Engineer: The target is an Hpt domain-containing protein from Gammaproteobacteria: MTDRFAQLKLKYTSTFAQKKQDLKSAWENKEMTVLENGLHKLAGSSGGYGFDELSVLCYQAMKLLDGYNPDNSNQLTEVLTQIFAILEKG

The starting nanobody, numbered sequentially along its chain, is: QVQLVESGGGLVQAGGSLRLSCAASGSISSLNISGWYRQAPGKQRELVAAITSIGLTYYADSVKGRFTISRDNAKNTVYLQMNSLKPGDTAVYYCNLFGLSSDSINRYWGQGTQVTVSS

Predicted complex (target, then binder):
């Protein structure tokens, strides 16, 4: 059972490089709906594979996007940086 | 390295309140997430609440409106205020710290503190 879950987790993390690129591209191009949708998918799936911190950060980023303005842009950038670091280091 | 010390658990009647504390010592990365997990007998450990290094919070649906996570950066301490406790909140509560550095991702766990809610 543990070996099977480890294999599923490895399959899941094999998608992290593409997920990082998609989210980063959406952010850089200011495609906020695309970014929010990508974050929502990642938040919903990652907790089940033991990536609770990634899930938390994705929900936080969605919350900041909902109320996005110049006052919270630094906070959003910091949260996204942490998401990208997790996706890179997996 | 980082050490985490929990306190504040105990026995309380349903409807009551408890406040958990988690004091962190050691070299803590500037990018971090602190949180509380719980594990009831026969169940998997679950995330209850989390707070990022910049103060953004997350709560499991089962505790929203009843639990509040906070941090005191001067004391390197994270708190979980638990109000309106229910028998279903009975579990061992674990403090967790997740740190990001240039070289690695690190997770640290406390020893756990028992919370028992009687009907």
């Amino acid at each position: 059972m543990t070996d099977r879950f480890a294999q599923l987790k490895l399959k899941y993390t094999s998608t992290f490089a593409q997920k990082k690129q998609d989210l980063k591209s959406a952010w850089e191009n200011k495609e906020m709906t695309v970014l929010e949708n990508g974050l929502h998918k990642l938040a919903g799936s990652s907790g089940g594979y033991g990536f609770d911190e990634l899930s938390v950060l994705c929900y936080q980023a969605m919350k900041l996007l909902d109320g996005y303005n110049p006052d919270n842009s630094n906070q959003l950038t910091e949260v996204l940086t942490q998401i990208f670091a997790i996706l890179e280091k997996g | 390295q980082v050490q985490l010390v929990e306190s504040g658990g105990g026995l309380v009647q349903a409807g009551g309140s408890l406040r958990l504390s988690c004091a962190a010592s050691g070299s803590i990365s500037s990018l971090n997430i602190s949180g509380w997990y719980r594990q009831a007998p026969g169940k998997q450990r679950e995330l209850v609440a989390a707070i990022t290094s910049i103060g953004l919070t997350y709560y499991a649906d089962s505790v929203k409106g009843r639990f509040t996570i906070s941090r005191d950066n001067a004391k390197n301490t994270v708190y979980l205020q638990m109000n309106s406790l229910k028998p279903g909140d009975t579990a061992v509560y674990y403090c967790n710290l997740f740190g990001l550095s240039s070289d690695s991702i690190n997770r640290y766990w406390g020893q756990g503190t028992q919370v028992t809610v009687s009907s």

Analyst: Every structure and every effect of a swap discussed here is computed rather than measured.

Engineer: The first mutant has N32D and A50G. Binder N32 grazes target Q82, and binder A50 rests on target V56. What happens?

Analyst: Predicted affinity decreases, and no reliable pose emerges. Glycine removes the methyl group that meets V56, which may matter, but the new charge at 32 could also contribute.

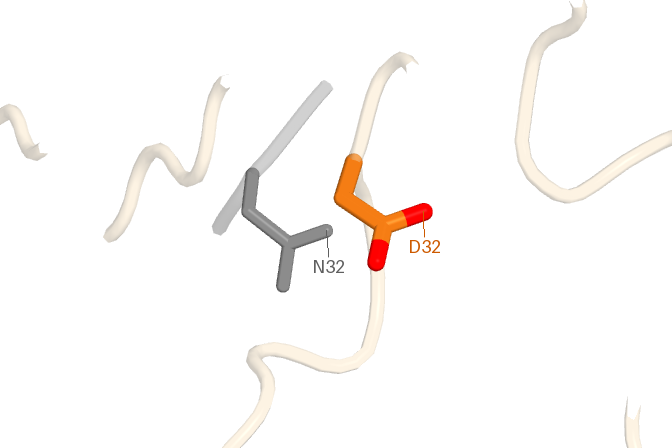
N32D, with no target residue near enough to draw; close-ups show old side chains in gray, new ones in orange and target residues in blue. Throughout, dashed lines are the polar contacts of just the one model drawn; the description keeps to bonds found in a majority of the models.

Engineer: What about I54N with F98D? I54 lies against target Q75 and E78, and F98 against target E53 and I86.

Analyst: That mutant comes out far behind in the prediction, with its placement uncertain. Both swaps give up hydrophobic bulk, and aspartate would probably repel E53.

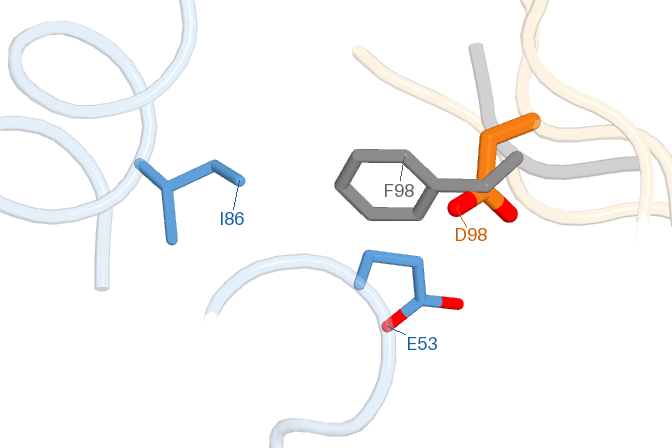
F98D laid onto the earlier pose, beside target E53 and I86.

Engineer: Next are I54D, at that same Q75 and E78 contact, and Y58L, where the ring meets target V56 and Y59.

Analyst: Predicted affinity is much lower, without a dependable pose. An acid near E78 and the loss of aromatic packing are both plausible causes.

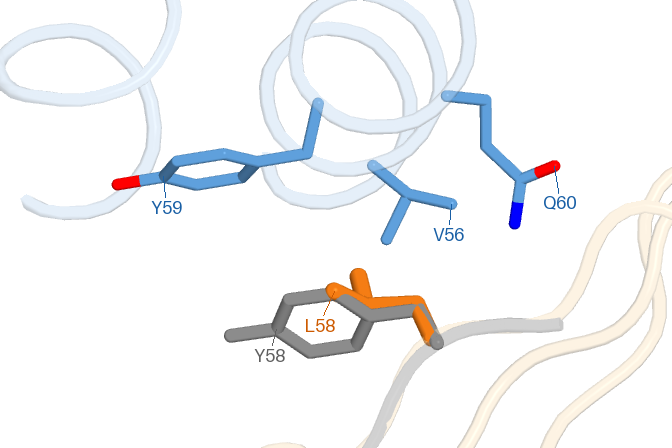
Y58L laid onto the earlier pose, with target V56, Y59 and Q60.

Engineer: And L56D with S101P? L56 touches target Q60 and L64, with a backbone hydrogen bond to Q60. The S101 backbone bonds to target K89.

Analyst: The predicted effect is negative, and the new contacts are unresolved. Aspartate likely suits the nonpolar L64 poorly, while proline may constrain CDR3 unfavorably.

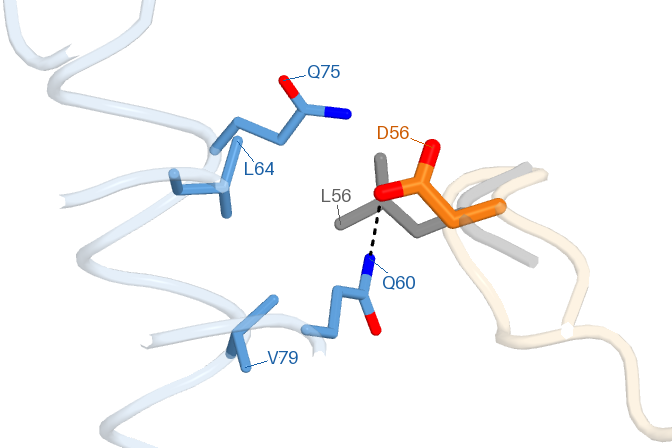
L56D among target Q60, L64, Q75 and V79.

Engineer: How does F98Y fare alone, at the ring against target E53 and I86?

Analyst: It is predicted to be harmful, and no clear pose forms. Tyrosine adds only a hydroxyl, so I infer that this spot accommodates the extra size or polarity poorly.

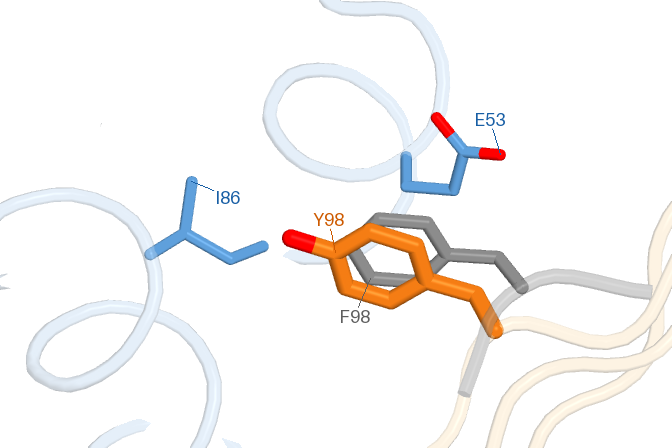
F98Y beside target E53 and I86.

Engineer: What does L56H do to the contact with target Q60 and L64?

Analyst: Predicted affinity is about unchanged, so the start remains the running best. Histidine still meets both residues, which may be enough. The backbone bond to Q60 goes, as does the packing of binder Y37 on target D52 and binder A50 on target V56.

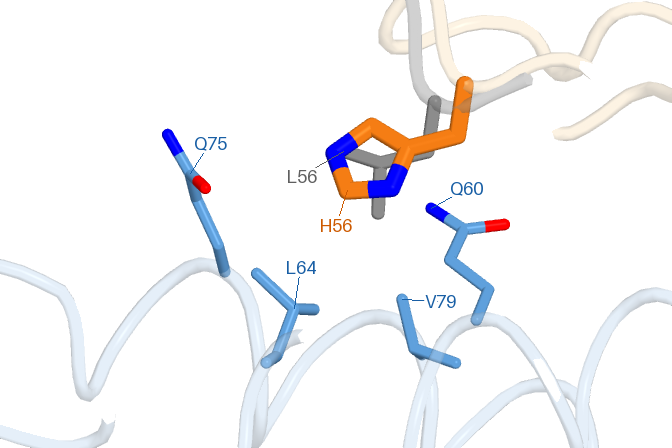
L56H with target Q60, L64, Q75 and V79.

Engineer: Now L100I and I105L, in CDR3. L100 leans on target Q82, and I105 on target I86 and K89.

Analyst: Predicted affinity increases, making this the running best. I100 keeps Q82 and also reaches I86, while L105 retains both partners. Different branching at the same size may fit around I86 better, though neither swap can be credited alone.

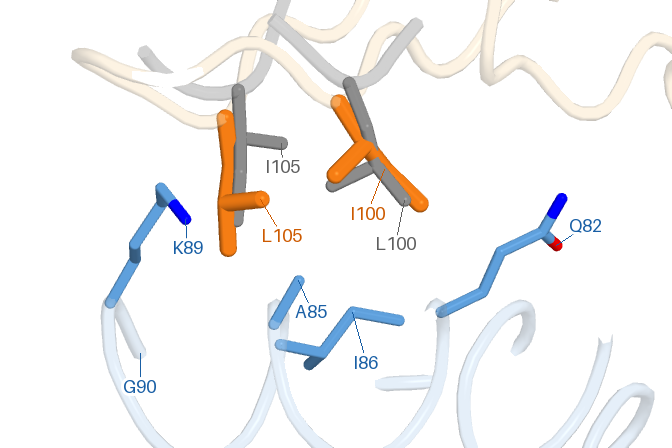
L100I and I105L with target Q82, A85, I86 and K89.

Engineer: On that background, what about T52L and S104G? T52 only brushes target L57, as S104 does target K89.

Analyst: The pair comes out ahead in the prediction and is carried forward. L52 now sits against L57, while G104 stays marginal. Added hydrophobic contact is a reasonable explanation, but glycine's flexibility could also help.

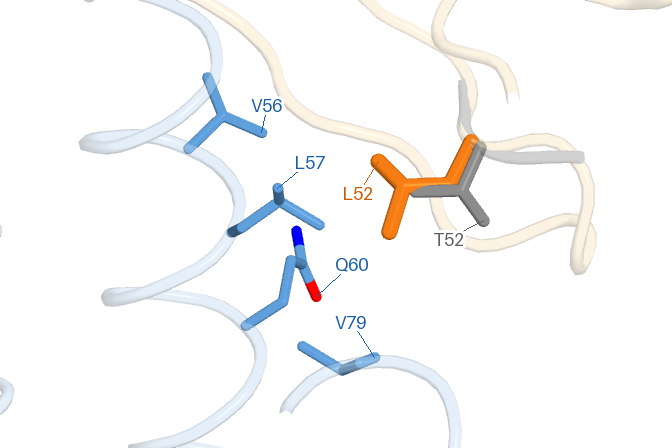
T52L near target V56, L57, Q60 and V79.

Engineer: Then S101D with R107N. S101 now just skims target K89, and R107 forms a salt bridge with target E53.

Analyst: Predicted affinity decreases sharply. N107 hardly reaches E53, D101 gains no real hold on K89, and binder L56 slips off target Q60. The lost salt bridge is my main suspect, though the aspartate may share the blame.

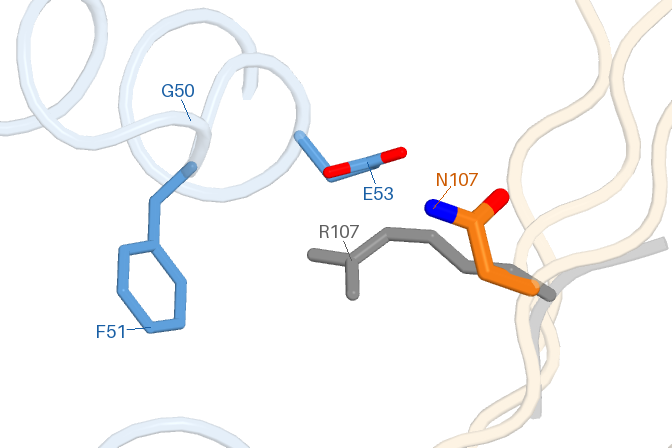
R107N near target G50, F51 and E53.

Engineer: And S101G alone, at that faint K89 contact?

Analyst: It is predicted to be harmless but brings no gain, so serine stays. Glycine makes a backbone hydrogen bond to K89, suggesting that the serine side chain is dispensable.

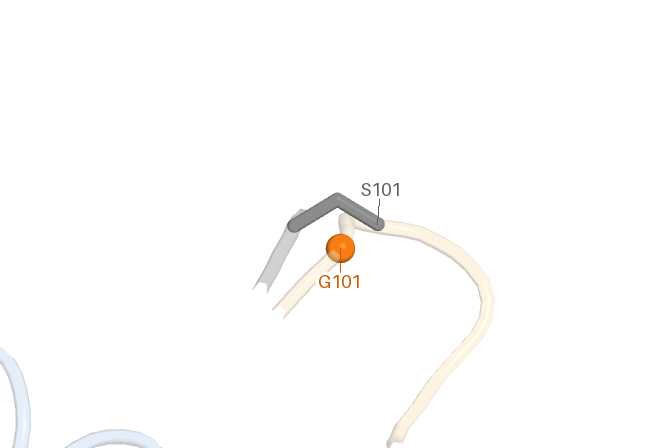
S101G, with no target residue within drawing range.

Engineer: What about S102A and L105M? S102 grazes target K89, while L105 rests on target I86 and K89.

Analyst: Predicted affinity is lower. A102 has no lasting contact, and M105 keeps both partners. Binder L52 gains target Q60 and binder L56 gains target L64, but binder I100 loses I86. Perhaps the longer methionine disturbs the fit around I86, although its effect is not isolated.

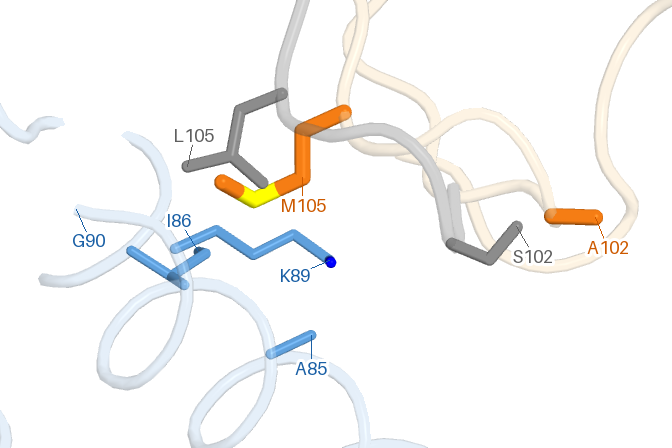
L105M and S102A with target A85, I86, K89 and G90.

Engineer: Next is L31Y in CDR1, where leucine lies against target Q82.

Analyst: The predicted effect is strongly positive, and this becomes the running best. Yet Y31 has no stable target contact. Instead, binder N32 packs against Q82 and hydrogen-bonds to it. In the framework, L47 meets target D52, while Y37 loses its hydrogen bond to D52. Tyrosine may act indirectly by repositioning CDR1.

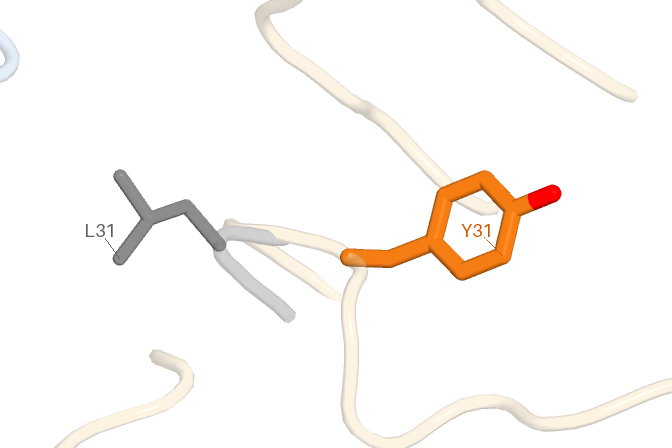
L31Y, with the old binder laid onto the new pose and no target residue near enough to draw.

Engineer: From there, what do L52Y and I54K do? L52 contacts target L57 and Q60, and I54 target Q75 and E78.

Analyst: They come out far behind in the prediction, with no trustworthy pose. Tyrosine may be too bulky beside L57. Lysine could in principle pair with E78, but may sacrifice isoleucine's compact packing.

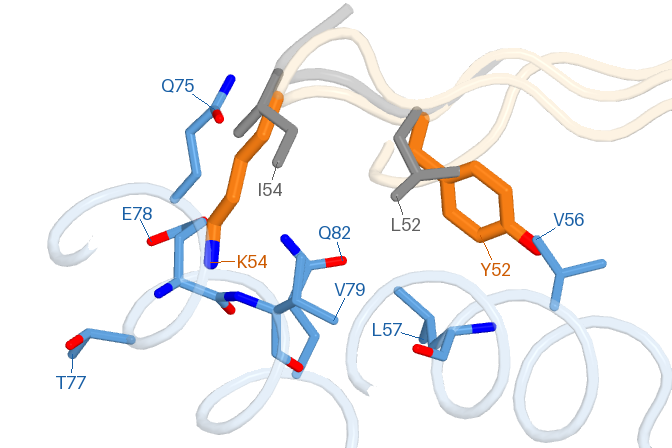
L52Y and I54K laid onto the earlier pose, with target residues including L57, Q75 and E78.

Engineer: And S34M with S101L? S34 has no consistent target contact, and the S101 backbone again bonds to target K89.

Analyst: The prediction is about level, so the running best stands. M34 stays out of contact and L101 keeps the backbone bond, though binder N32 loses its hydrogen bond to target Q82. Neither swapped side chain appears to carry the interface.

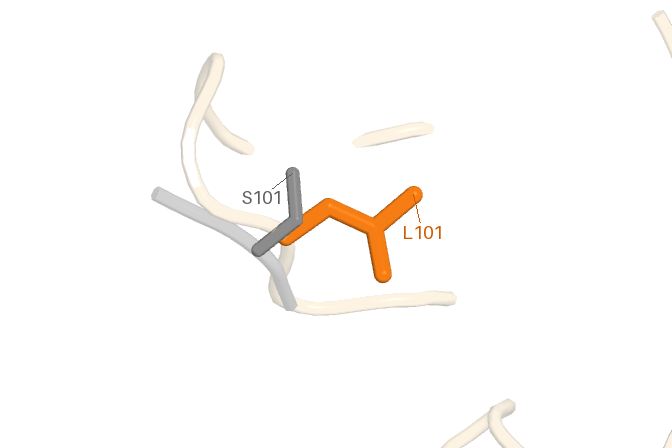
S101L, with no target residue close enough to show.

Engineer: How about L56Y with F98Y? L56 sits on target Q60 and L64, and F98 on target E53 and I86.

Analyst: The pair is predicted to be very harmful. Both tyrosines keep those partners, and Y56 adds packing and a hydrogen bond with target Q75. However, binder L47 leaves target D52, and binder I100 leaves target A85 and K89, so the larger residues may shift the whole nanobody. F98Y is also unfavorable alone, which leaves the role of L56Y unclear.

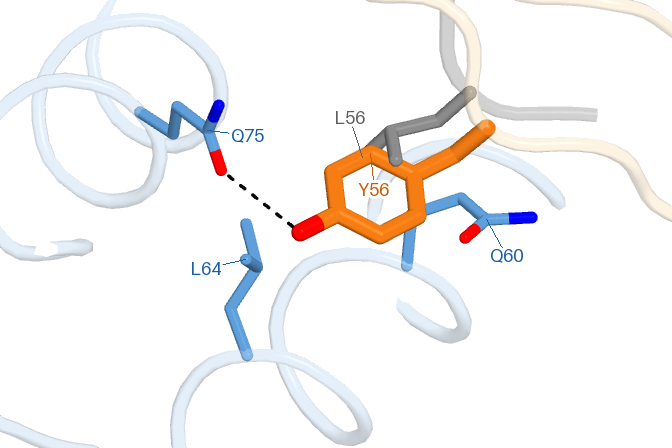
L56Y with target Q60, L64 and Q75.

Engineer: Now I100Y and R107K. I100 spans target Q82, A85, I86 and K89, while R107 packs against target E53 and forms the salt bridge.

Analyst: Predicted affinity is far lower. K107 preserves both interactions, but Y100 keeps only A85 and K89. Binder Y37 gains a hydrogen bond to E53, while binder N32 loses its bond to Q82 and binder L47 comes off target D52. The ring probably fits poorly, though lysine may have its own cost.

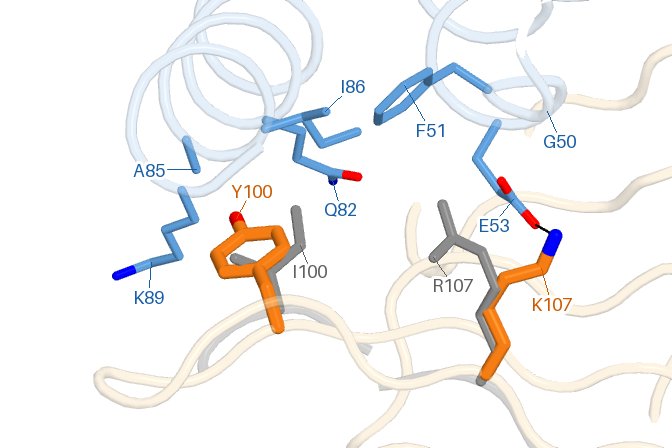
I100Y and R107K with target residues including E53, Q82, A85, I86 and K89.

Engineer: What if I100Y, at that same patch, comes with Y58F, whose old ring rests on target V56?

Analyst: The predicted effect is strongly negative again. F58 keeps V56, while Y100 touches target Q82, A85 and K89 but misses I86. Both I100Y mutants lose that contact and binder N32's bond to Q82, which points toward the shared swap without proving it.

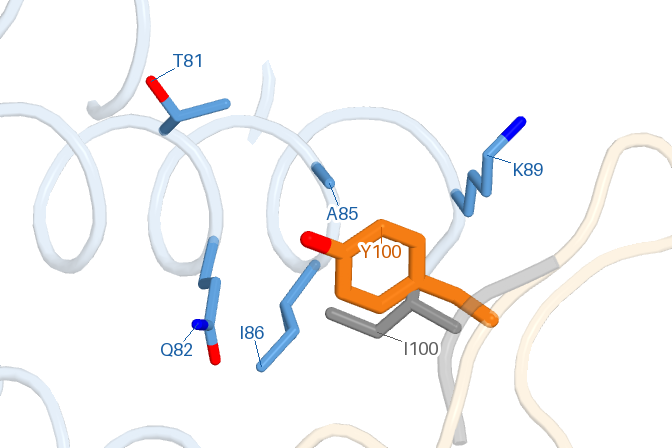
I100Y with target T81, Q82, A85, I86 and K89.

Engineer: Which design is best overall?

Analyst: The one carrying L31Y, T52L, L100I, S104G and I105L. Its modelled interface is confident, and its predicted affinity is much higher than the start's: QVQLVESGGGLVQAGGSLRLSCAASGSISSYNISGWYRQAPGKQRELVAAILSIGLTYYADSVKGRFTISRDNAKNTVYLQMNSLKPGDTAVYYCNLFGISSDGLNRYWGQGTQVTVSS

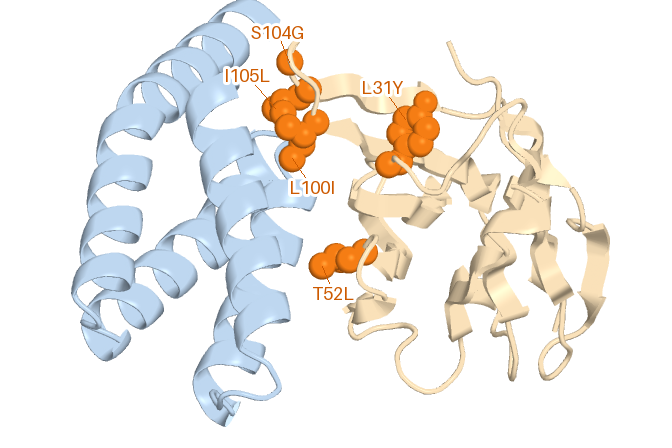
The final complex, with the target pale blue, the binder pale orange and side chains that differ from the start as orange spheres.

Engineer: So what does this target want from a binder?

Analyst: The predictions favor closely fitting hydrophobic side chains against its helices. On the binder, that means leucine at 52 against target L57, isoleucine at 54 against target Q75 and E78, and F98, I100 and L105 around target I86. They also favor keeping Y58 on target V56 and a positive charge, here arginine, at 107 opposite target E53. Tyrosine at 31 is strongly favored, possibly because it lets binder N32 engage target Q82.

Binder position 56 accepts leucine or histidine, and 101, which bonds through its backbone, accepts serine, glycine or leucine. The predictions disfavor tyrosine at 98, along with mutants carrying polar or charged residues at 54, aspartate at 56 or 98, tyrosine at 52 or 100, or asparagine at 107. Most of these preferences come from paired swaps, so they are less certain than the predicted effects of L31Y and F98Y.